Biochemist: The target is a HigA family addiction module antidote protein from Lactobacillaceae, or possibly one domain of it.

Its sequence is: MRKIPTTKIGEVLTDEFMKPLGISEDSLATKLNIPTDKVKSILQDNLVITPDLSARLGRLFGVSRNYFLKLQEDIIRRKTTDQL

The starting minibinder, 87 residues long, is: MTAAIAVLYFFMTLVDDLRERGEEPPESFIRLIELIERFLENPGDREALREVKREYARILEEFKDKNPEVRNFAILMSKNGPDRLGQ

Modelled complex:
Amino acid sequence: MRKIPTTKIGEVLTDEFMKPLGISEDSLATKLNIPTDKVKSILQDNLVITPDLSARLGRLFGVSRNYFLKLQEDIIRRKTTDQL
Amino acid sequence: MTAAIAVLYFFMTLVDDLRERGEEPPESFIRLIELIERFLENPGDREALREVKREYARILEEFKDKNPEVRNFAILMSKNGPDRLGQ
């Protein structure tokens, strides 16, 4: 996977999951049982997604528990490769 | 472009999950992953996008009644409109 266009986790979460389902930041915070400020940090790509958070997102949205973790890992790998 | 990435990671992680459960992933899932990767390397290639859409539609038709994750994801993607994969 050498040249996937750069994307951000917040863009995928917002555009492909929250908007289609009509889920606001506040609603997501309630559904995940975390503070709204933490949700905002996730959407701004300012929070490292833990395996537990990825599992909660997967259950909520009906995707793999590893979905967001894998996306994050691949983004980090691409940034590291670009810096070498 | 976000939609193609969302579909890619759905099937990549679904394939991984199937293998962890000891199940052989359908070859069509592997083929779709490869088609999306090729499309993302050259997003202006309309033939590549058509191949992605064709294989995705085949998978939905065959697996939506056999795999609830595929069914639910297809519903989610349809809420963004028919041409999301090309954006």
């Amino acid at each position: 996977m050498r040249k996937i266009p750069t994307t951000k986790i917040g863009e995928v979460l917002t555009d492909e999951f929250m908007k289609p389902l009509g889920i606001s930041e506040d609603s997501l915070a309630t559904k995940l049982n975390i503070p709204t400020d933490k949700v905002k940090s996730i959407l701004q790509d300012n929070l490292v997604i833990t395996p537990d958070l990825s599992a909660r997102l997967g259950r909520l949205f009906g995707v793999s528990r590893n979905y967001f973790l894998k996306l994050q890992e691949d983004i980090i790998r691409r940034k590291t490769t670009d810096q070498l | 472009m976000t939609a193609a990435i969302a579909v890619l990671y759905f099937f990549m992680t679904l394939v991984d999950d199937l293998r962890e459960r000891g199940e052989e992933p359908p070859e069509s899932f592997i083929r779709l992953i490869e088609l999306i990767e090729r499309f993302l390397e050259n997003p202006g290639d309309r033939e590549a996008l058509r191949e992605v859409k064709r294989e995705y539609a085949r998978i939905l038709e065959e697996f939506k009644d056999k795999n609830p994750e595929v069914r639910n994801f297809a519903i989610l993607m349809s809420k963004n409109g028919p041409d999301r994969l090309g954006q």

What is the site like?

Structural biologist: It is mostly helical, with flanking loops, and mixes nonpolar target residues such as P20, L21 and V63 with charged ones such as E16 and D74. Binder helices 1 and 4 cover most of it, while helix 2 lies by the target's N-terminal loop. These structures are modeled, so every effect on binding is a prediction.

Biochemist: What does N80→V do in helix 4?

Structural biologist: Predicted binding stays about level, so the starting sequence remains the working design. Valine gives up a hydrogen bond to target E16 but rests against E16 and P20, which may compensate.

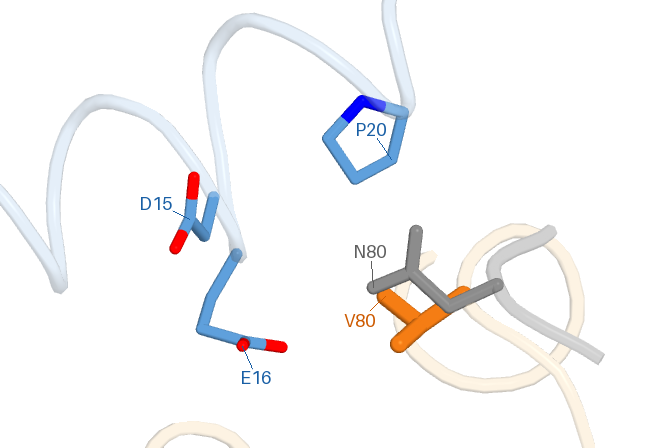
N80→V near target D15, E16 and P20, with the old side chain gray, the new one orange and the target's residues blue. These views use one predicted model apiece and draw its polar contacts as dashes; the text counts only contacts that most of the models share.

Biochemist: And L76→N with R84→H?

Structural biologist: Little change is predicted, and neither is kept. Binder residue 76 trades contact with target F17 and P20 for a hydrogen bond to the F61 backbone. At target E16, a hydrogen bond from histidine replaces the arginine salt bridge, and binder N80 loses its bond.

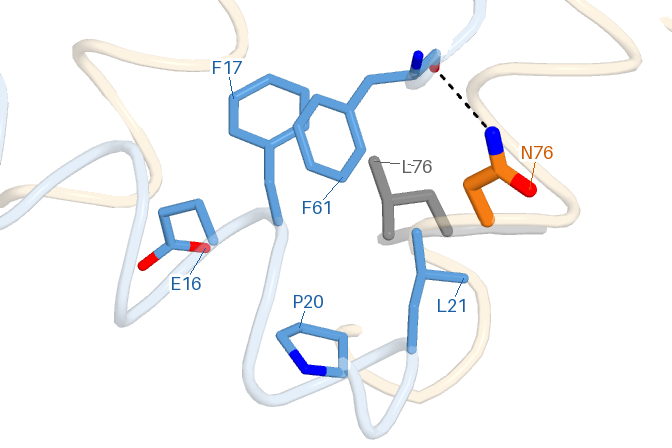
L76→N among target F17, P20, L21 and F61.

Biochemist: What about A6→S plus E41→R?

Structural biologist: Binding is expected to be much the same, so the working design stands. Serine, in helix 1, adds a hydrogen bond to target Y67, and arginine leans on target K3. Extra contacts need not bring a gain.

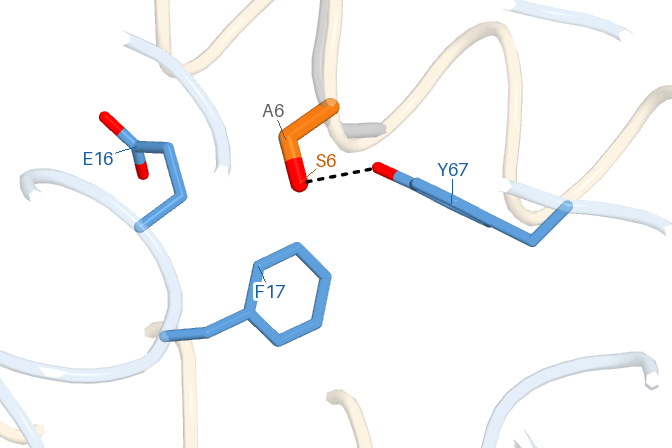
A6→S beside target E16, F17 and Y67.

Biochemist: How do T2→V, T13→Q and K79→R fare together?

Structural biologist: They are predicted to diminish binding sharply. Valine keeps the same partners, and arginine adds a bond to the target's P20 backbone. But T13 sits against target Y67 and K70, whereas glutamine only grazes that area, and binder D17 loses its bond to target S64. I suspect position 13, though it isn't isolated here.

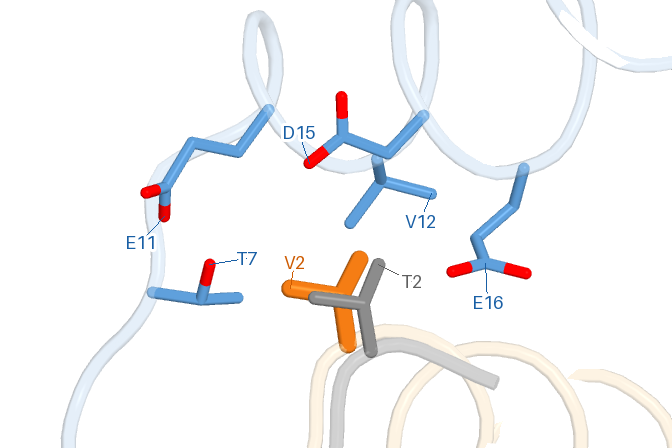
T2→V near target E11, V12 and E16.

Biochemist: And Y9→K, L40→F and E69→T?

Structural biologist: This variant is predicted to diminish binding greatly. It has no reliable placement on the target, so its contacts can't be read. It does remove a tyrosine lying against target Y67, K70, L71 and D74, a plausible cost.

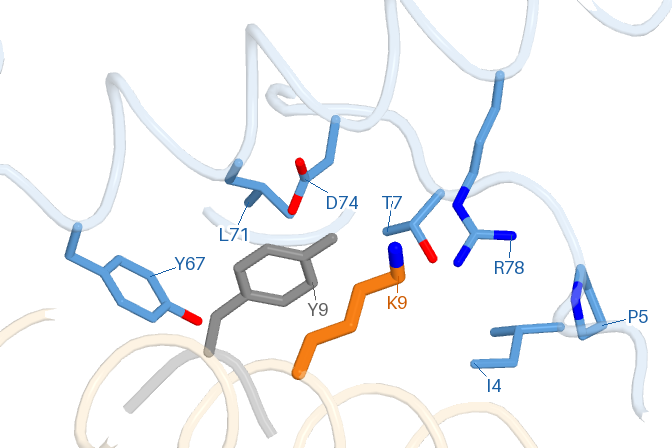
Y9→K with target Y67, L71, D74 and R78.

Biochemist: What happens with E69→A and N72→R?

Structural biologist: The pair is predicted to boost binding and enters the working design. Neither original helix 4 residue engages the target steadily. Now arginine bonds to the target's L60 backbone and lies against G62, which alanine brushes. Backbone carbonyls suit arginine's hydrogen-bond donors, but either mutation could contribute. Elsewhere, binder E37 gains a salt bridge to target R2, and binder Y9 reaches target I4.

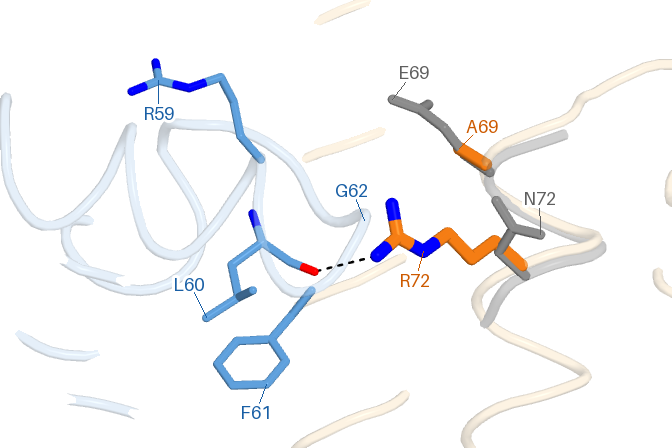
N72→R and E69→A by target R59, L60, F61 and G62.

Biochemist: From there, what does N80→M do?

Structural biologist: It is predicted to diminish binding. Like valine, methionine touches target E16 and P20 without the hydrogen bond, so that loss alone seems an insufficient explanation. The new contacts with target R2 and I4 also vanish, perhaps because the longer side chain shifts the binder.

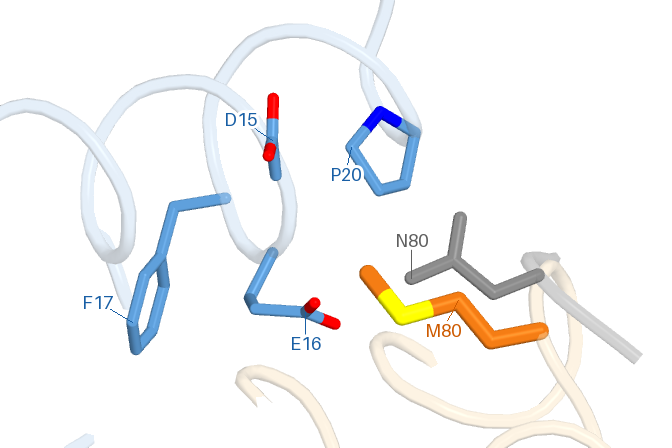
N80→M near target E16, F17 and P20.

Biochemist: What of A6→K, E34→Q and E37→R?

Structural biologist: Together they are predicted to diminish binding. Lysine gains a salt bridge to target E16, and binder residue 34 stays out of contact. However, reversing the charge at 37 removes the bridge to target R2, and binder R72 loses its hold, which may outweigh the gain.

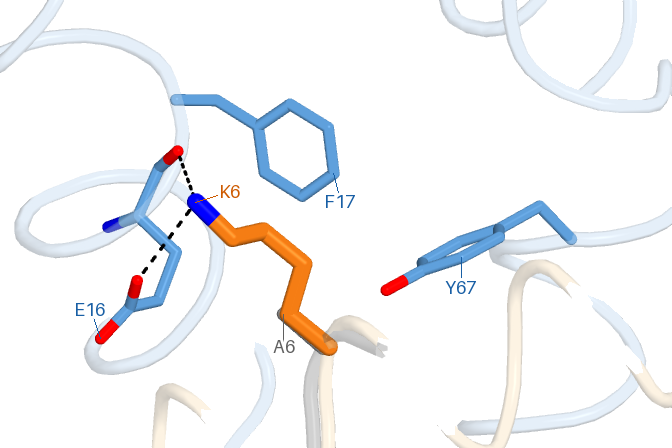
A6→K beside target E16, F17 and Y67.

Biochemist: And T13→H alone?

Structural biologist: That single mutation is predicted to diminish binding sharply. Histidine contacts target N66 and K70 instead of Y67 and K70, while binder Y9 loses some packing and D17 loses its bond to target S64. This spot probably needs a small side chain for helix 1 to sit properly.

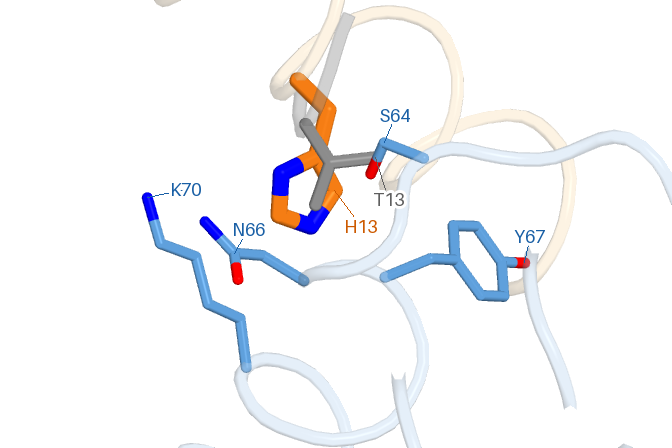
T13→H among target S64, N66, Y67 and K70.

Biochemist: How about A6→E, E34→K and R72→M?

Structural biologist: Predicted binding is greatly diminished, and no dependable arrangement of the complex emerges. Glutamate at 6 might repel target E16, and methionine cannot make arginine's bond to the target backbone, but both explanations are inferences.

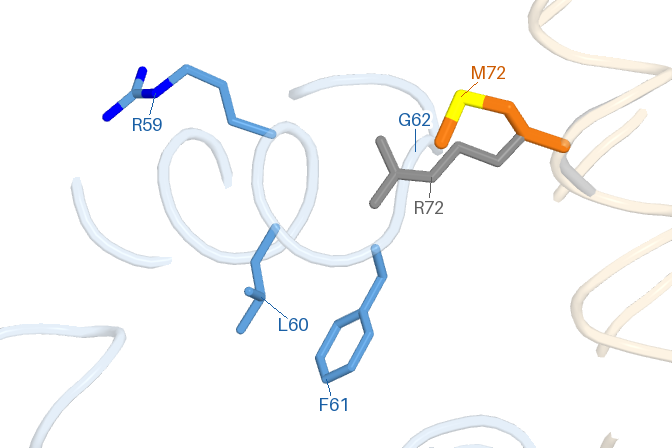
R72→M, with the variant overlaid on the working design's pose, near target R59, L60 and G62.

Biochemist: What comes of D17→H, K79→E and N80→Q?

Structural biologist: The combination is predicted to diminish binding. Glutamine preserves the bond to target E16, but histidine loses the one to target S64, and glutamate keeps target P20 while leaving L21. Binder T13 also slips off target Y67. Any of these losses could matter.

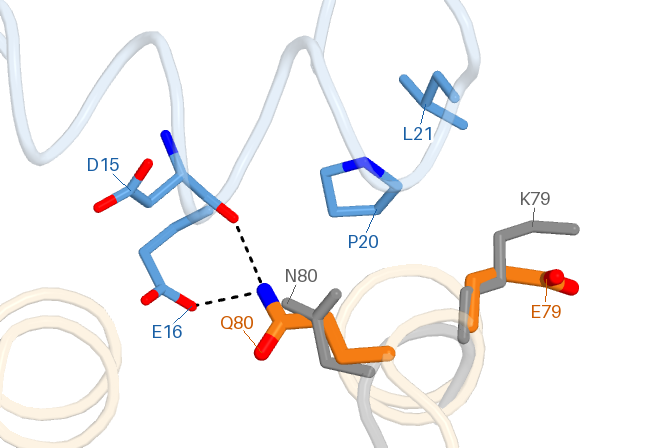
N80→Q and K79→E near target E16, P20 and L21.

Biochemist: And R38→D, in helix 2?

Structural biologist: This is predicted to boost binding, and it joins the working design. The arginine has no steady partner, whereas aspartate forms a salt bridge with target R2. A second acid beside binder E37 probably suits the target's basic N-terminal loop.

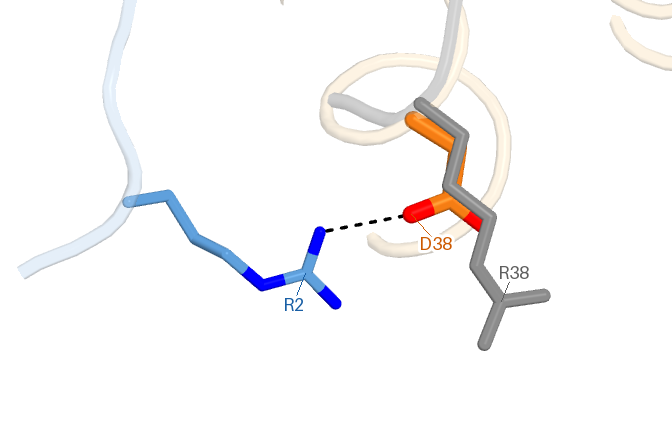
R38→D with target R2.

Biochemist: What does nearby L40→K do?

Structural biologist: Lysine there is predicted to diminish binding. Leucine's nonpolar contact with target I4 gives way to a positive charge near target R78, a likely repulsion.

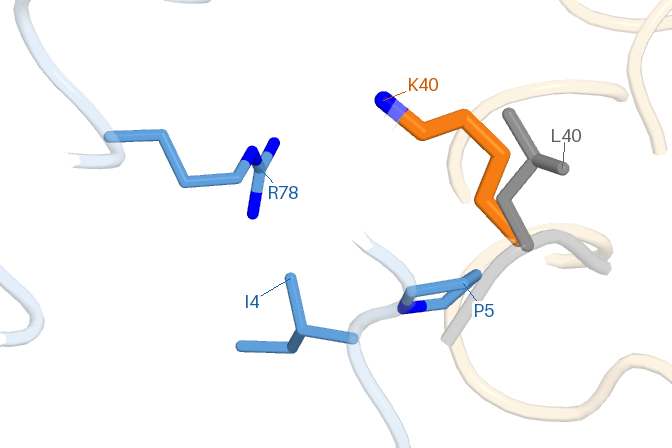
L40→K near target I4, P5 and R78.

Biochemist: How do M12→F, E37→V and F73→L turn out?

Structural biologist: They are predicted to diminish binding severely. Valine still touches target R2 but cannot pair with its charge. Leucine loses the ring's contact with target V63, residue 12 loses its faint contacts, and binder L76 leaves target P20. The blame can't be divided.

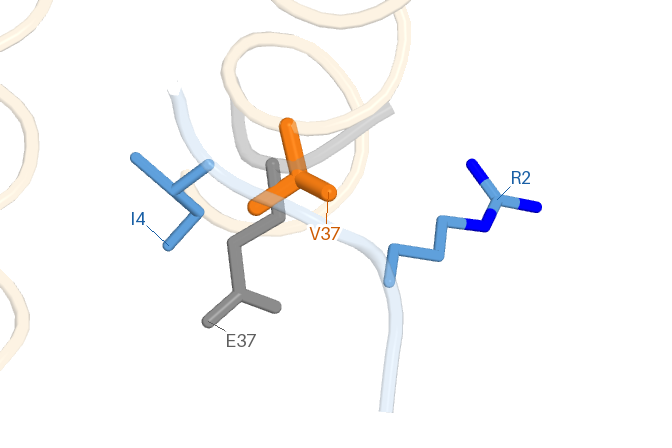
E37→V beside target R2 and I4.

Biochemist: And I36→L, M77→R and N80→L?

Structural biologist: This set is predicted to boost binding, so the working design takes all three. Where methionine only skims target E16, arginine forms a salt bridge, joining binder R84 at that acid. Residue 80 still rests on target P20, and 36 has no steady target contact. Binder R72 adds a bond to the target's R59 backbone, and binder E37 reaches target I4. The new bridge is an attractive explanation, but no variant isolates it.

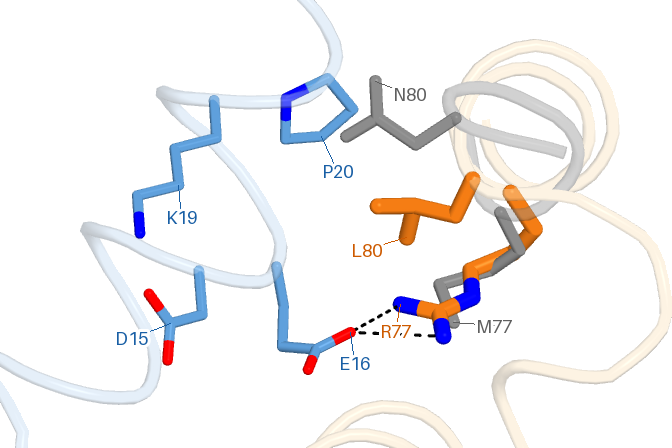
N80→L and M77→R near target D15, E16, K19 and P20.

Biochemist: What about T13→Q with R84→Y?

Structural biologist: The two are predicted to diminish binding steeply. Glutamine again leaves target Y67, settling against S64, N66 and K70. Tyrosine forfeits the bridge to target E16, and binder R72 loses its bonds to the target backbone. This again fits a size limit at 13.

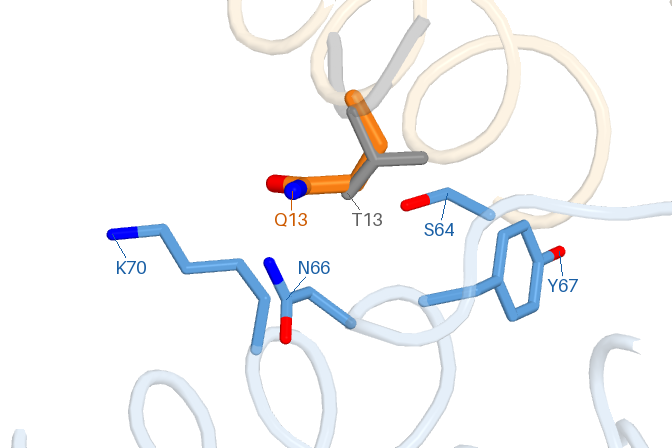
T13→Q among target S64, N66, Y67 and K70.

Biochemist: And R84→H by itself?

Structural biologist: Predicted binding hardly moves, and arginine stays. Histidine lies against target E16 and hydrogen-bonds to it, apparently an adequate substitute for the salt bridge.

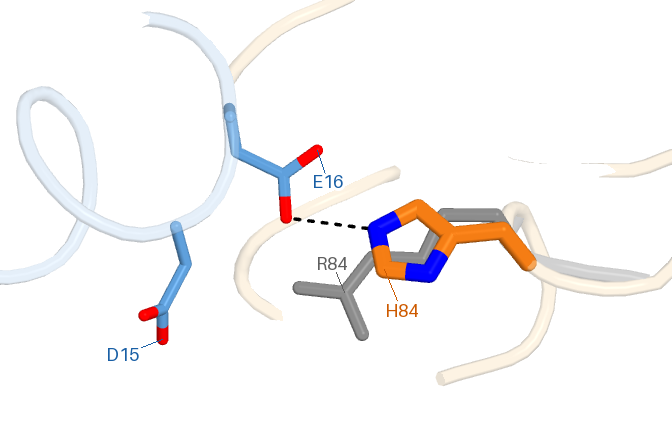
R84→H beside target D15 and E16.

Biochemist: What does L40→Y do?

Structural biologist: It is predicted to diminish binding. Tyrosine still meets target I4, but binder E37 loses target R2, and binder Y9 loses a hydrogen bond it now has to target R78. The larger ring may displace its neighbors.

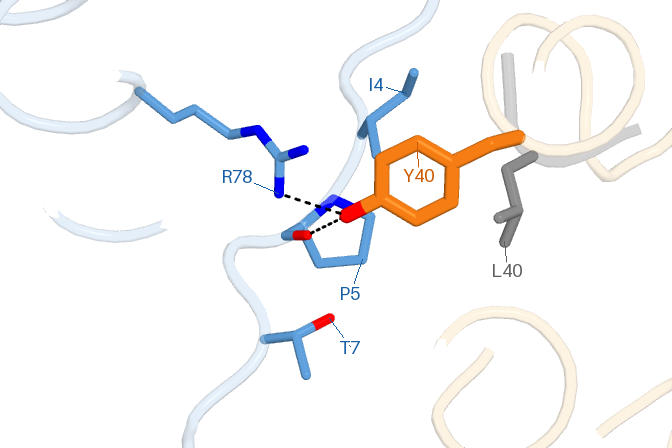
L40→Y near target I4, P5, T7 and R78.

Biochemist: And Y9→E?

Structural biologist: Glutamate is predicted to diminish binding drastically. It touches the same target patch of Y67, K70, L71 and D74, but lacks tyrosine's hydrogen bonds to D74 and R78 and brings negative charge close to D74. Repulsion and the missing ring probably both count.

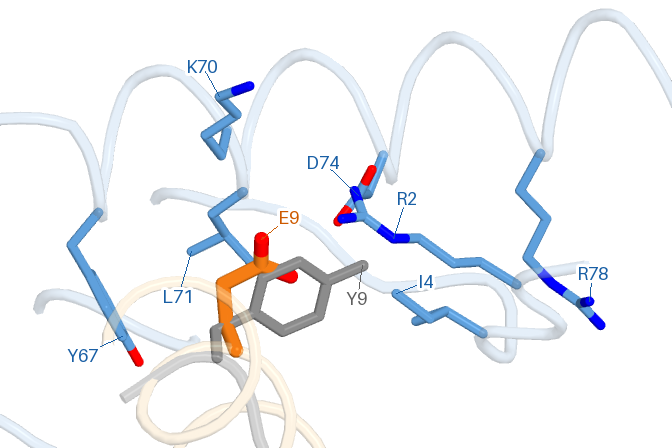
Y9→E among target Y67, K70, L71, D74 and R78.

Biochemist: Which design comes out best overall?

Structural biologist: The one carrying I36→L, R38→D, E69→A, N72→R, M77→R and N80→L, which together are predicted to boost binding greatly over the start.

Its sequence is: MTAAIAVLYFFMTLVDDLRERGEEPPESFIRLIELLEDFLENPGDREALREVKREYARILEEFKDKNPAVRRFAILRSKLGPDRLGQ

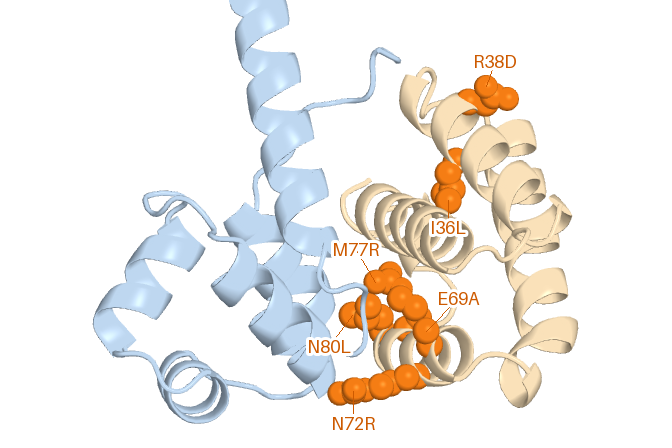
The final complex, with the target pale blue, the binder pale orange and side chains that differ from the start as orange spheres.

Biochemist: So what does this target want from a binder?

Structural biologist: On helix 1, the predictions favor tyrosine at 9, lying along the target's Y67 to D74 stretch, and a small residue like threonine at 13, probably supported by D17 bonding to target S64. On helix 2, they favor acids at 37 and 38 facing target R2, and leucine at 40 against target I4.

On helix 4, with less certainty because the mutations come in groups, they favor arginine at 72 for the target backbone, arginine at 77 for target E16, and phenylalanine at 73 against target V63. Binder positions 76 and 84 seem to tolerate substitutes that offer a hydrogen bond.

They argue against an acid at 9, bulk at 13, positive charge or a large ring at 40, and methionine at 80.